A binder to this site on CopZ, a copper chaperone from Rubrobacteraceae, faces a mixed chemical problem. Exposed loop backbone, cysteines and a histidine lie beside helices carrying both glutamates and nonpolar side chains, so polar and greasy groups must be matched within one small area.

Target sequence: MTKTTVLNVQGMTCGHCEMSVQEALDELDGVQGAKADRATGNVEVTYEEDKVSNDEFREAIEEVGYTVGS

Starting antibody Fv: VH: EVQLQQSGAELVRPGALVKLSCKASGFTFTDSFMHWVKQRPEQGLEWIGRINLAVGVAIYDPKFQGKASITADTSSNTAYLQLSSLTSEDTAVYYCAREGYGGDDARIDYWGQGTSVTVSS VL: DIQMTQSPASLSVSVGETVTITCRASENISSWLAWYQQKQGKSPQLLVYAASKLADGVPSRFSGSGSGTQYSLKINSLQSEDFGNYYCQHNYPTPPLTFGGGTKLEIK

Predicted starting complex, target first:
């Protein structure tokens, strides 16, 4: 089932930062798309619920140098 | 005026530890990434890693995991590179370089003058 | 990890000639590629970013092009101050970032 969630991501200071977070998420199996907005810190992820989880989103984002808020 | 002023040359023994500094001025420090780049004599450039100065998170090339530690002090606008367990392979010039301030496109646009580290027995 | 293959390794040319240096990425890097010039004893200086955008203050005789895995730096009407080393580098969103092996440009 396709779902959308919004993560709060800190440290996106430029447009390349948004693309880094989006690309890291897009590489996960089960993610259909991601939209990052550095002005708000919001990252909207559209994904297949059975293939991928929020823990995997956090790990992917942290591996490229950002943090996910609680 | 963007400036990156790196610390002075180091002559050190094998097995030692060295901490290099890169003092920044002329831009908002926490809006940037700071990269560290190694250049051995007669060799090209090697990316060591970068620190996201907004959140203090550093990431590294796997080759430098365990060798390099990148930190920063936002109160003094200074980034640091610590190199441990030094060997002759660590003899190089080390550059700090700023990325990303003020734009949508990634660019590493300002480089420090470099710090020479010589590891000799 | 994305590997950058840069060619030629060295080039000897005369002032006024046009030079092209190439860089091939092992994977699609979506135009996230920079070119640097490094003169002997000096820090690298940014010439081109985002594959084709000139950095501030870089003469218009420099141009970058390419997409996907193939990229080039072109220097029209080479000047004596252009000799030195040139490096490509990708800044693809997922690390590590890697540099090409460099091109030594010598003025004949």
């Amino acid at each position: 089932m396709t779902k959308t969630t919004v993560l709060n991501v800190q440290g996106m200071t430029c447009g390349h930062c948004e693309m880094s977070v989006q690309e890291a998420l897009d590489e996960l199996d089960g993610v259909q798309g991601a939209k990052a907005d550095r002005a708000t810190g919001n990252v909207e992820v559209t994904y297949e619920e059975d293939k991928v989880s929020n823990d995997e989103f956090r790990e992917a984002i942290e591996e490229v140098g950002y943090t996910v808020g609680s | 005026e963007v400036q990156l002023q790196q610390s002075g040359a180091e002559l050190v023994r094998p097995g030692a530890l060295v901490k290099l500094s890169c003092k920044a001025s002329g831009f908002t420090f926490t809006d940037s990434f700071m990269h560290w780049v190694k250049q051995r004599p007669e060799q090209g450039l090697e990316w060591i890693g970068r620190i996201n100065l907004a959140v203090g998170v550093a990431i590294y090339d796997p080759k430098f995991q365990g060798k390099a530690s990148i930190t920063a002090d936002t109160s003094s606008n200074t980034a640091y590179l610590q190199l441990s367990s030094l060997t002759s392979e660590d003899t190089a010039v080390y550059y700090c370089a700023r990325e990303g301030y003020g734009g949508d496109d990634a660019r590493i646009d300002y480089w420090g003058q470099g710090t020479s580290v010589t590891v000799s027995s | 990890d994305i590997q950058m293959t840069q060619s030629p390794a060295s080039l000897s040319v005369s002032v006024g000639e046009t030079v092209t240096i190439t860089c091939r990425a092992s994977e699609n890097i979506s135009s996230w590629l920079a070119w640097y010039q490094q003169k002997q004893g000096k820090s690298p200086q940014l010439l081109v970013y985002a594959a084709s955008k000139l950095a501030d203050g870089v003469p218009s005789r420099f141009s970058g092009s390419g997409s996907g895995t193939q990229y080039s730096l072109k220097i029209n009407s080479l000047q004596s101050e252009d000799f030195g080393n040139y490096y490509c580098q990708h800044n693809y969103p997922t690390p590590p970032l890697t540099f090409g092996g460099g091109t030594k440009l010598e003025i004949k």

All structures and binding changes here are a computer model's predictions, not measurements. Antibody residues are marked VH or VL and numbered sequentially along each chain; unmarked residues belong to CopZ. Each variant is made from, and compared with, the best design so far.

## VH 106

What does VH Ala106Asp do in CDR-H3?

Predicted affinity is lower. The aspartate rests against His16 as the alanine did, but the backbone hydrogen bond from VH Asp104 to His16 disappears. A carboxylate may be awkward in this already acidic loop.

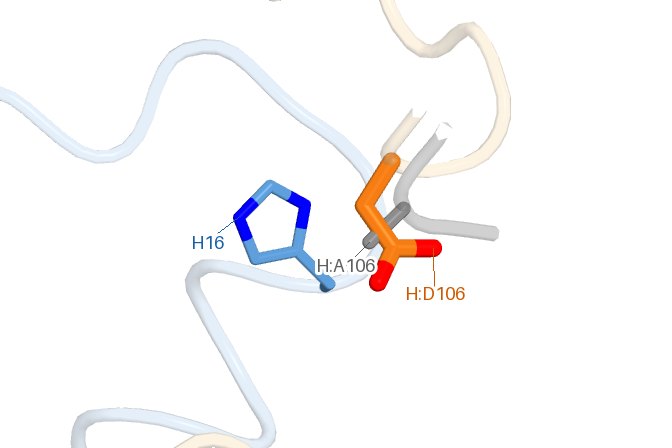
VH Ala106Asp beside His16, with the old side chain gray, the new one orange and target residues blue. Throughout, dashed lines are the polar contacts of just the one model drawn; the text follows the consensus of the predictions, so the two can differ.

## VH 57 and 103

How does VH Val57Thr/Gly103Val, spanning CDR-H2 and CDR-H3, fare?

It is a poorer predicted binder. Threonine keeps valine's contact with Gly65. VH residue 103, which grazed Cys14 and Gly15, now grazes Gly15, His16 and Arg38, and the VH Asp104 bond is lost. Neither edit can be blamed separately.

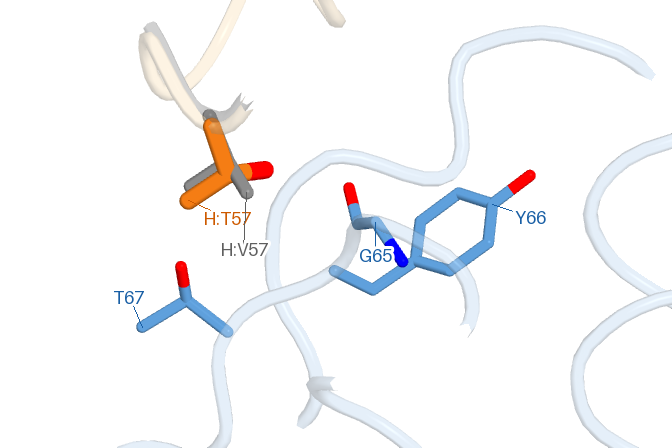
VH Val57Thr with Gly65, Tyr66 and Thr67.

## VH 99

What follows from VH Glu99Thr in CDR-H3?

Predicted binding is essentially unchanged. The glutamate only brushes His16, and the shorter threonine makes no lasting contact. The VH Asp104 bond vanishes here too, so its loss alone probably does not explain the earlier declines.

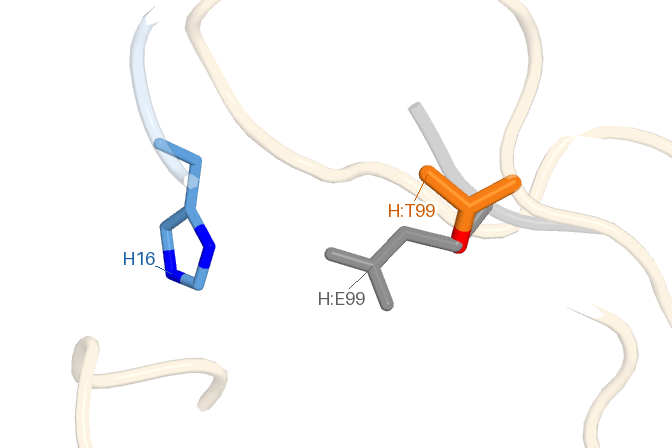
VH Glu99Thr near His16.

## VH 52

How does CDR-H2 respond to VH Asn52Phe?

Predicted affinity is far lower, and the complex cannot be placed reliably. The asparagine hydrogen-bonds to the backbones of Gly11 and Gly65, bridging two loops. A phenyl ring cannot make those bonds and is probably too bulky.

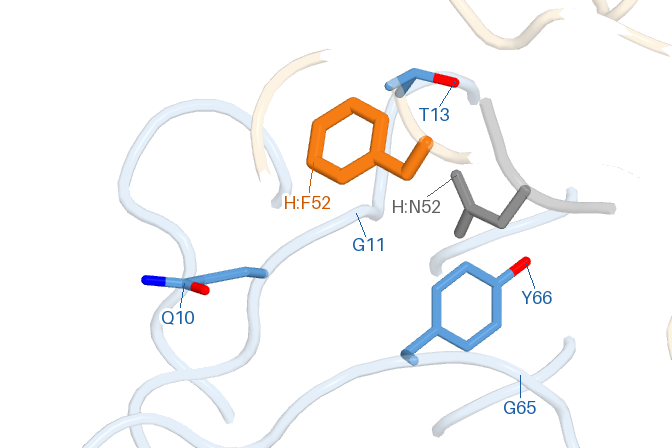
VH Asn52Phe with Gln10, Gly11, Thr13, Gly65 and Tyr66.

## VH 33

What is the effect of VH Phe33Tyr in CDR-H1?

The result is a large predicted loss, with no trustworthy binding geometry. Phenylalanine nestles against Cys17 and Tyr66. Tyrosine adds only a hydroxyl, suggesting that the ring tip has no spare room or no polar partner.

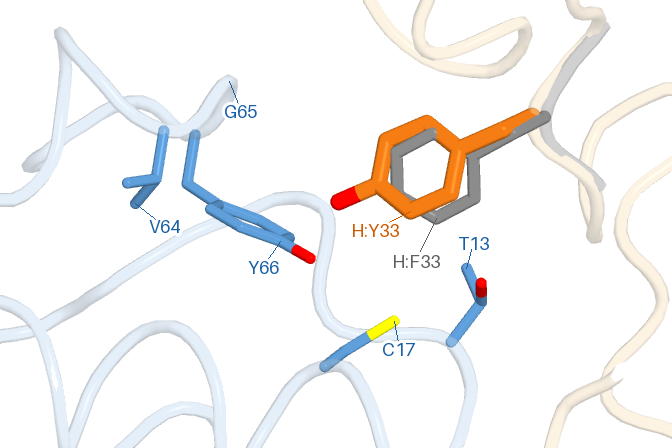
VH Phe33Tyr laid onto the earlier design's pose, with Cys17, Val64 and Tyr66.

## VH 55 and 57

What happens with VH Val55Lys/Val57Leu in CDR-H2?

The variant is predicted to bind far worse, and its placement is uncertain. VH Val55 lies against Gln10 and Gly11, and VH Val57 against Gly65. Longer side chains may not fit so near the target's backbone, though either edit could be responsible.

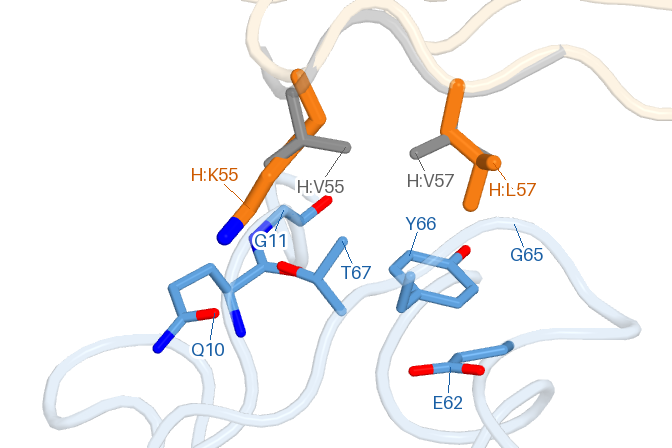
VH Val55Lys/Val57Leu laid onto the earlier design's pose, with Gln10, Gly11 and Gly65.

## VL 91

How does VL Asn91Leu, in CDR-L3, compare?

Predicted binding is improved, making this the best design so far. The position gives up its backbone hydrogen bond to His16 and has no stable target contact, and the VH Asp104 bond also goes. However, VH Glu99 now hydrogen-bonds to His16. The benefit seems indirect, perhaps from rearrangement around the histidine.

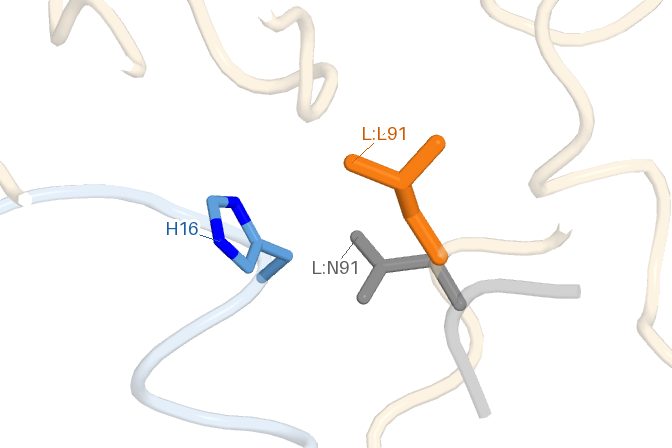
VL Asn91Leu near His16.

## VH 33 with VL Leu91

What does VH Phe33Tyr do in this new background?

Predicted binding is again sharply reduced, with no dependable pose. The VL edit evidently does not help a hydroxyl fit where phenylalanine meets Cys17 and Tyr66.

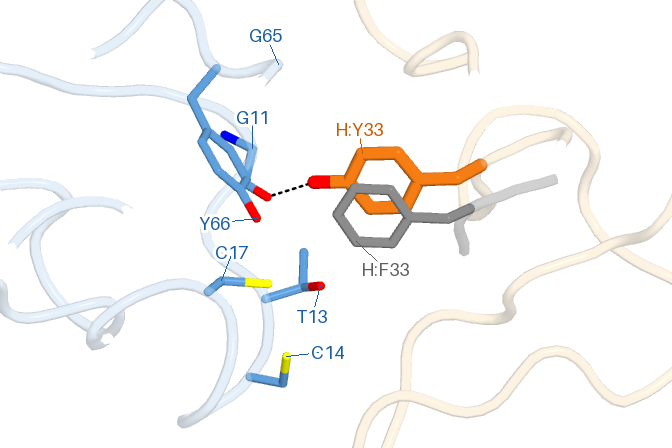
VH Phe33Tyr with Cys14, Cys17 and Tyr66.

## VH 99 with VL Leu91

What comes of VH Glu99Met?

Predicted affinity falls. Glutamate both presses against His16 and hydrogen-bonds to it, whereas methionine merely skims it. A new backbone bond from VL Leu91 to His16 does not compensate. Unlike when threonine replaced it, the glutamate now appears to have an interaction worth keeping.

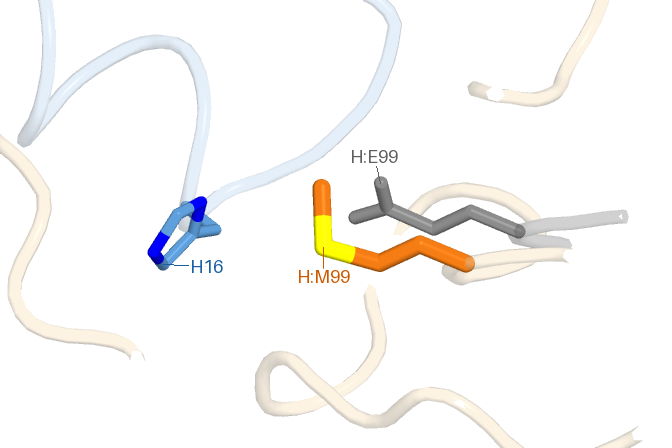
VH Glu99Met beside His16.

## VH 50

How does VH Arg50Leu in CDR-H2 turn out?

It is a much poorer predicted binder, without a credible pose. Arginine only lightly contacts Val64 and Tyr66 in the best design so far, which hardly explains so large a drop. In the starting design it hydrogen-bonds to the Val64 backbone, so its reach and polarity may matter.

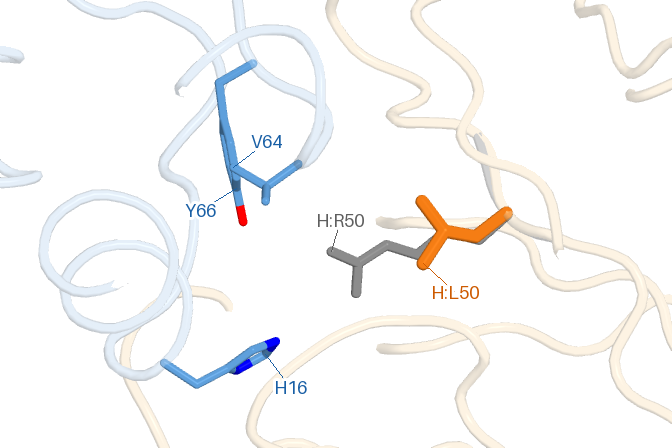
VH Arg50Leu laid onto the earlier design's pose, with His16, Val64 and Tyr66.

## VH 105 and VL 92

What results from VH Asp105Gly/VL Tyr92Gln, in CDR-H3 and CDR-L3?

The pair brings a large predicted loss. Glycine drops the aspartate's faint contact with His16, glutamine brushes Glu23 as tyrosine did, and VH Val55 leaves Gly11. These small shifts do not account for the outcome, and neither edit is isolated.

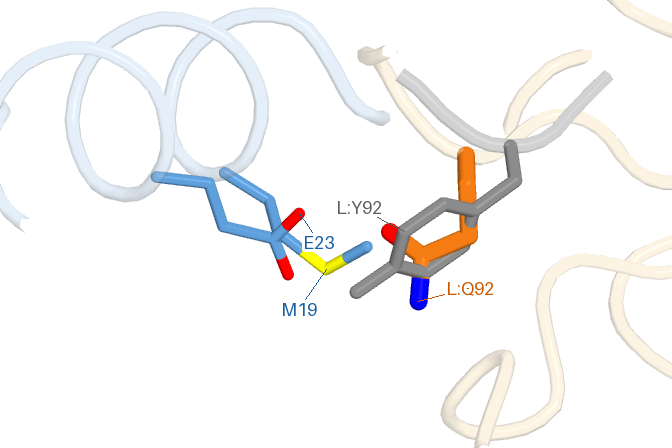
VL Tyr92Gln with Met19 and Glu23.

## VH 59 and 101

How does VH Ile59Pro/Tyr101Asp, in CDR-H2 and CDR-H3, perform?

Predicted affinity is higher, and both edits are carried forward. Isoleucine sat against Val64, while proline meets Glu63 and Gly65. Aspartate loses tyrosine's glancing contact with Thr13, and VH Phe33 parts from Cys17. The compact proline ring may suit this helix end, but the credit belongs to the pair.

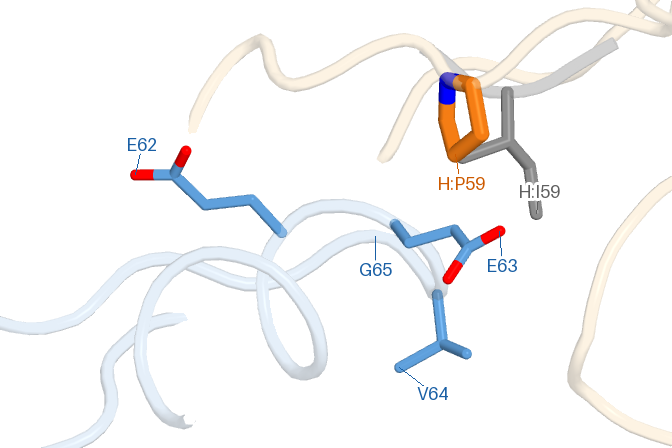
VH Ile59Pro with Glu62, Glu63, Val64 and Gly65.

## VL 93 and 95

What does VL Pro93Tyr/Pro95Leu do to CDR-L3?

Predicted binding is reduced. Tyrosine spreads across His16, Met19, Ser20 and Glu23, where proline touched Ser20 and Val64, and leucine loosens the contact with Glu63. VH Phe33 regains Cys17, but VH Pro59 leaves Glu63, and VL Tyr92 and VL Thr94 lose hydrogen bonds to Glu27. The prolines may hold the loop in shape for those bonds.

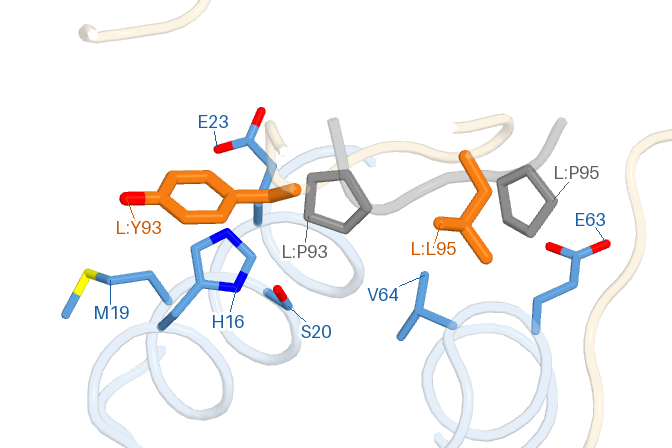
VL Pro93Tyr/Pro95Leu with His16, Met19, Ser20, Glu23, Glu63 and Val64.

## VH 103 and VL 94

How does VH Gly103Thr/VL Thr94Asp compare?

It is predicted to bind worse. VH residue 103 keeps its backbone bond to Gly15. At VL 94, a hydrogen bond to Glu27 gives way to a carboxylate near that glutamate and against Val64. Packing shifts elsewhere, and VL Tyr92 also loses its Glu27 bond. Charge repulsion is a plausible cause, although the edits are not separated.

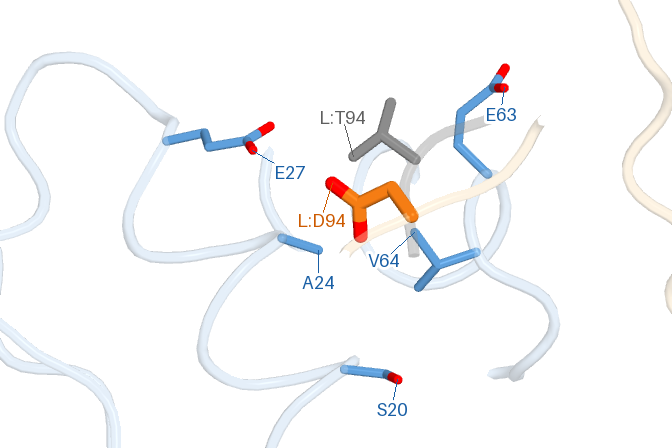
VL Thr94Asp with Ser20, Glu27, Glu63 and Val64.

## VH 33 and 106

What follows from VH Phe33Tyr/Ala106Val?

Predicted affinity drops steeply, and no convincing pose emerges. The original residues sit against Tyr66 and His16, respectively. The tyrosine edit alone gave similar results before, so this says little about valine.

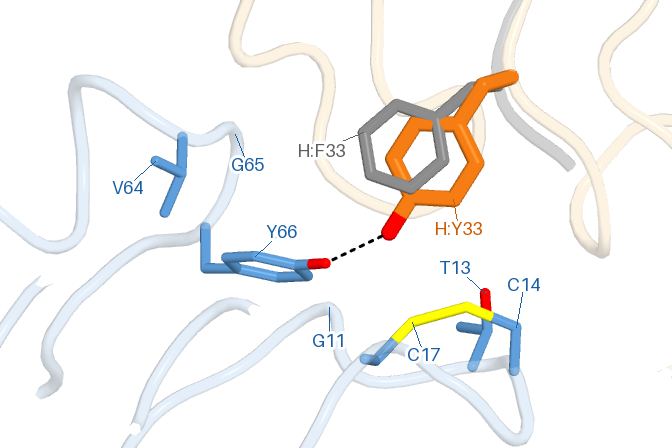
VH Phe33Tyr with Cys17, Val64 and Tyr66.

## VL 92

What is the effect of VL Tyr92His?

Predicted binding stays about level. Tyrosine lies against Glu23 and hydrogen-bonds to it and to Glu27. Histidine keeps only the Glu23 bond, while VH Val57 picks up contact with Thr67, possibly offsetting the difference. Tyrosine stays.

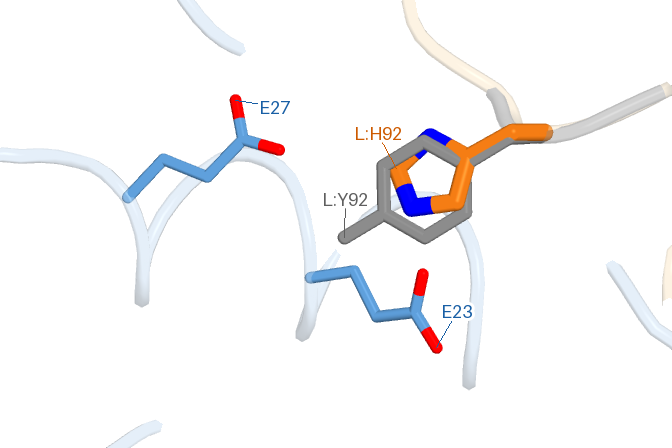
VL Tyr92His with Glu23 and Glu27.

## VH 32

How does VH Ser32Thr in CDR-H1 fare?

Predicted affinity hardly moves, and serine is retained. It only grazes Thr13, and threonine has no persistent target contact, so the position seems peripheral.

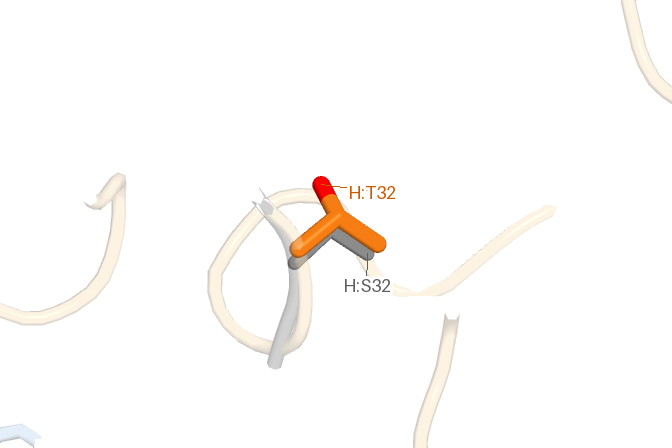
VH Ser32Thr, with no target residue close enough to be drawn.

## VL 92 revisited

What happens with VL Tyr92Arg?

This is a predicted gain, and the edit is kept. Arginine still lies along Glu23, but replaces tyrosine's hydrogen bonds with salt bridges to Glu23 and Glu27. VL Trp32 loses contact with His16. A long, reliably positive side chain probably suits these glutamates better than tyrosine or the mostly neutral histidine.

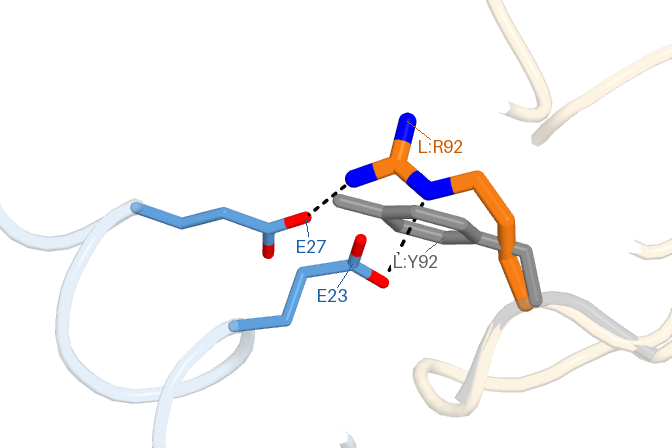
VL Tyr92Arg with Glu23 and Glu27.

## What the site favors

The best design overall carries VH Ile59Pro/Tyr101Asp and VL Asn91Leu/Tyr92Arg. It is a far better predicted binder than the start, with a moderately confident modelled interface.

Final sequence: VH: EVQLQQSGAELVRPGALVKLSCKASGFTFTDSFMHWVKQRPEQGLEWIGRINLAVGVAPYDPKFQGKASITADTSSNTAYLQLSSLTSEDTAVYYCAREGDGGDDARIDYWGQGTSVTVSS VL: DIQMTQSPASLSVSVGETVTITCRASENISSWLAWYQQKQGKSPQLLVYAASKLADGVPSRFSGSGSGTQYSLKINSLQSEDFGNYYCQHLRPTPPLTFGGGTKLEIK

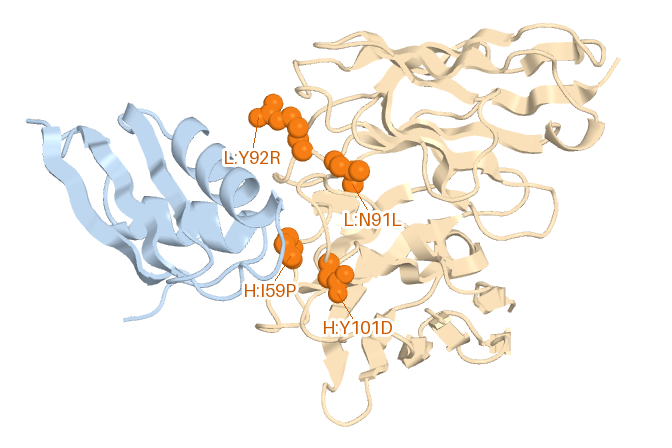
The final complex, with the target pale blue, the binder pale orange and side chains that differ from the start as orange spheres.

At the target's loops, the predictions favor a close fit: VH Phe33 against Tyr66, the small amide of VH Asn52 bonding to the Gly11 and Gly65 backbones, and VH Arg50 reaching the Val64 backbone. Compact VH Val55, Val57 and Pro59 complete this patch, though evidence for them comes from paired edits.

At His16, they favor a hydrogen-bonding VH Glu99, apparently helped by nonpolar VL Leu91, with small VH Ala106 alongside. At Glu23 and Glu27, they favor positive VL Arg92 and the hydroxyl of VL Thr94, in a loop that keeps its prolines.

The predictions argue against a hydroxyl on the VH 33 ring, nonpolar replacements at VH 50 or 52, and aspartate at VH 106. More tentatively, they discourage lengthening VH 55 and 57 together or placing negative charge near Glu27.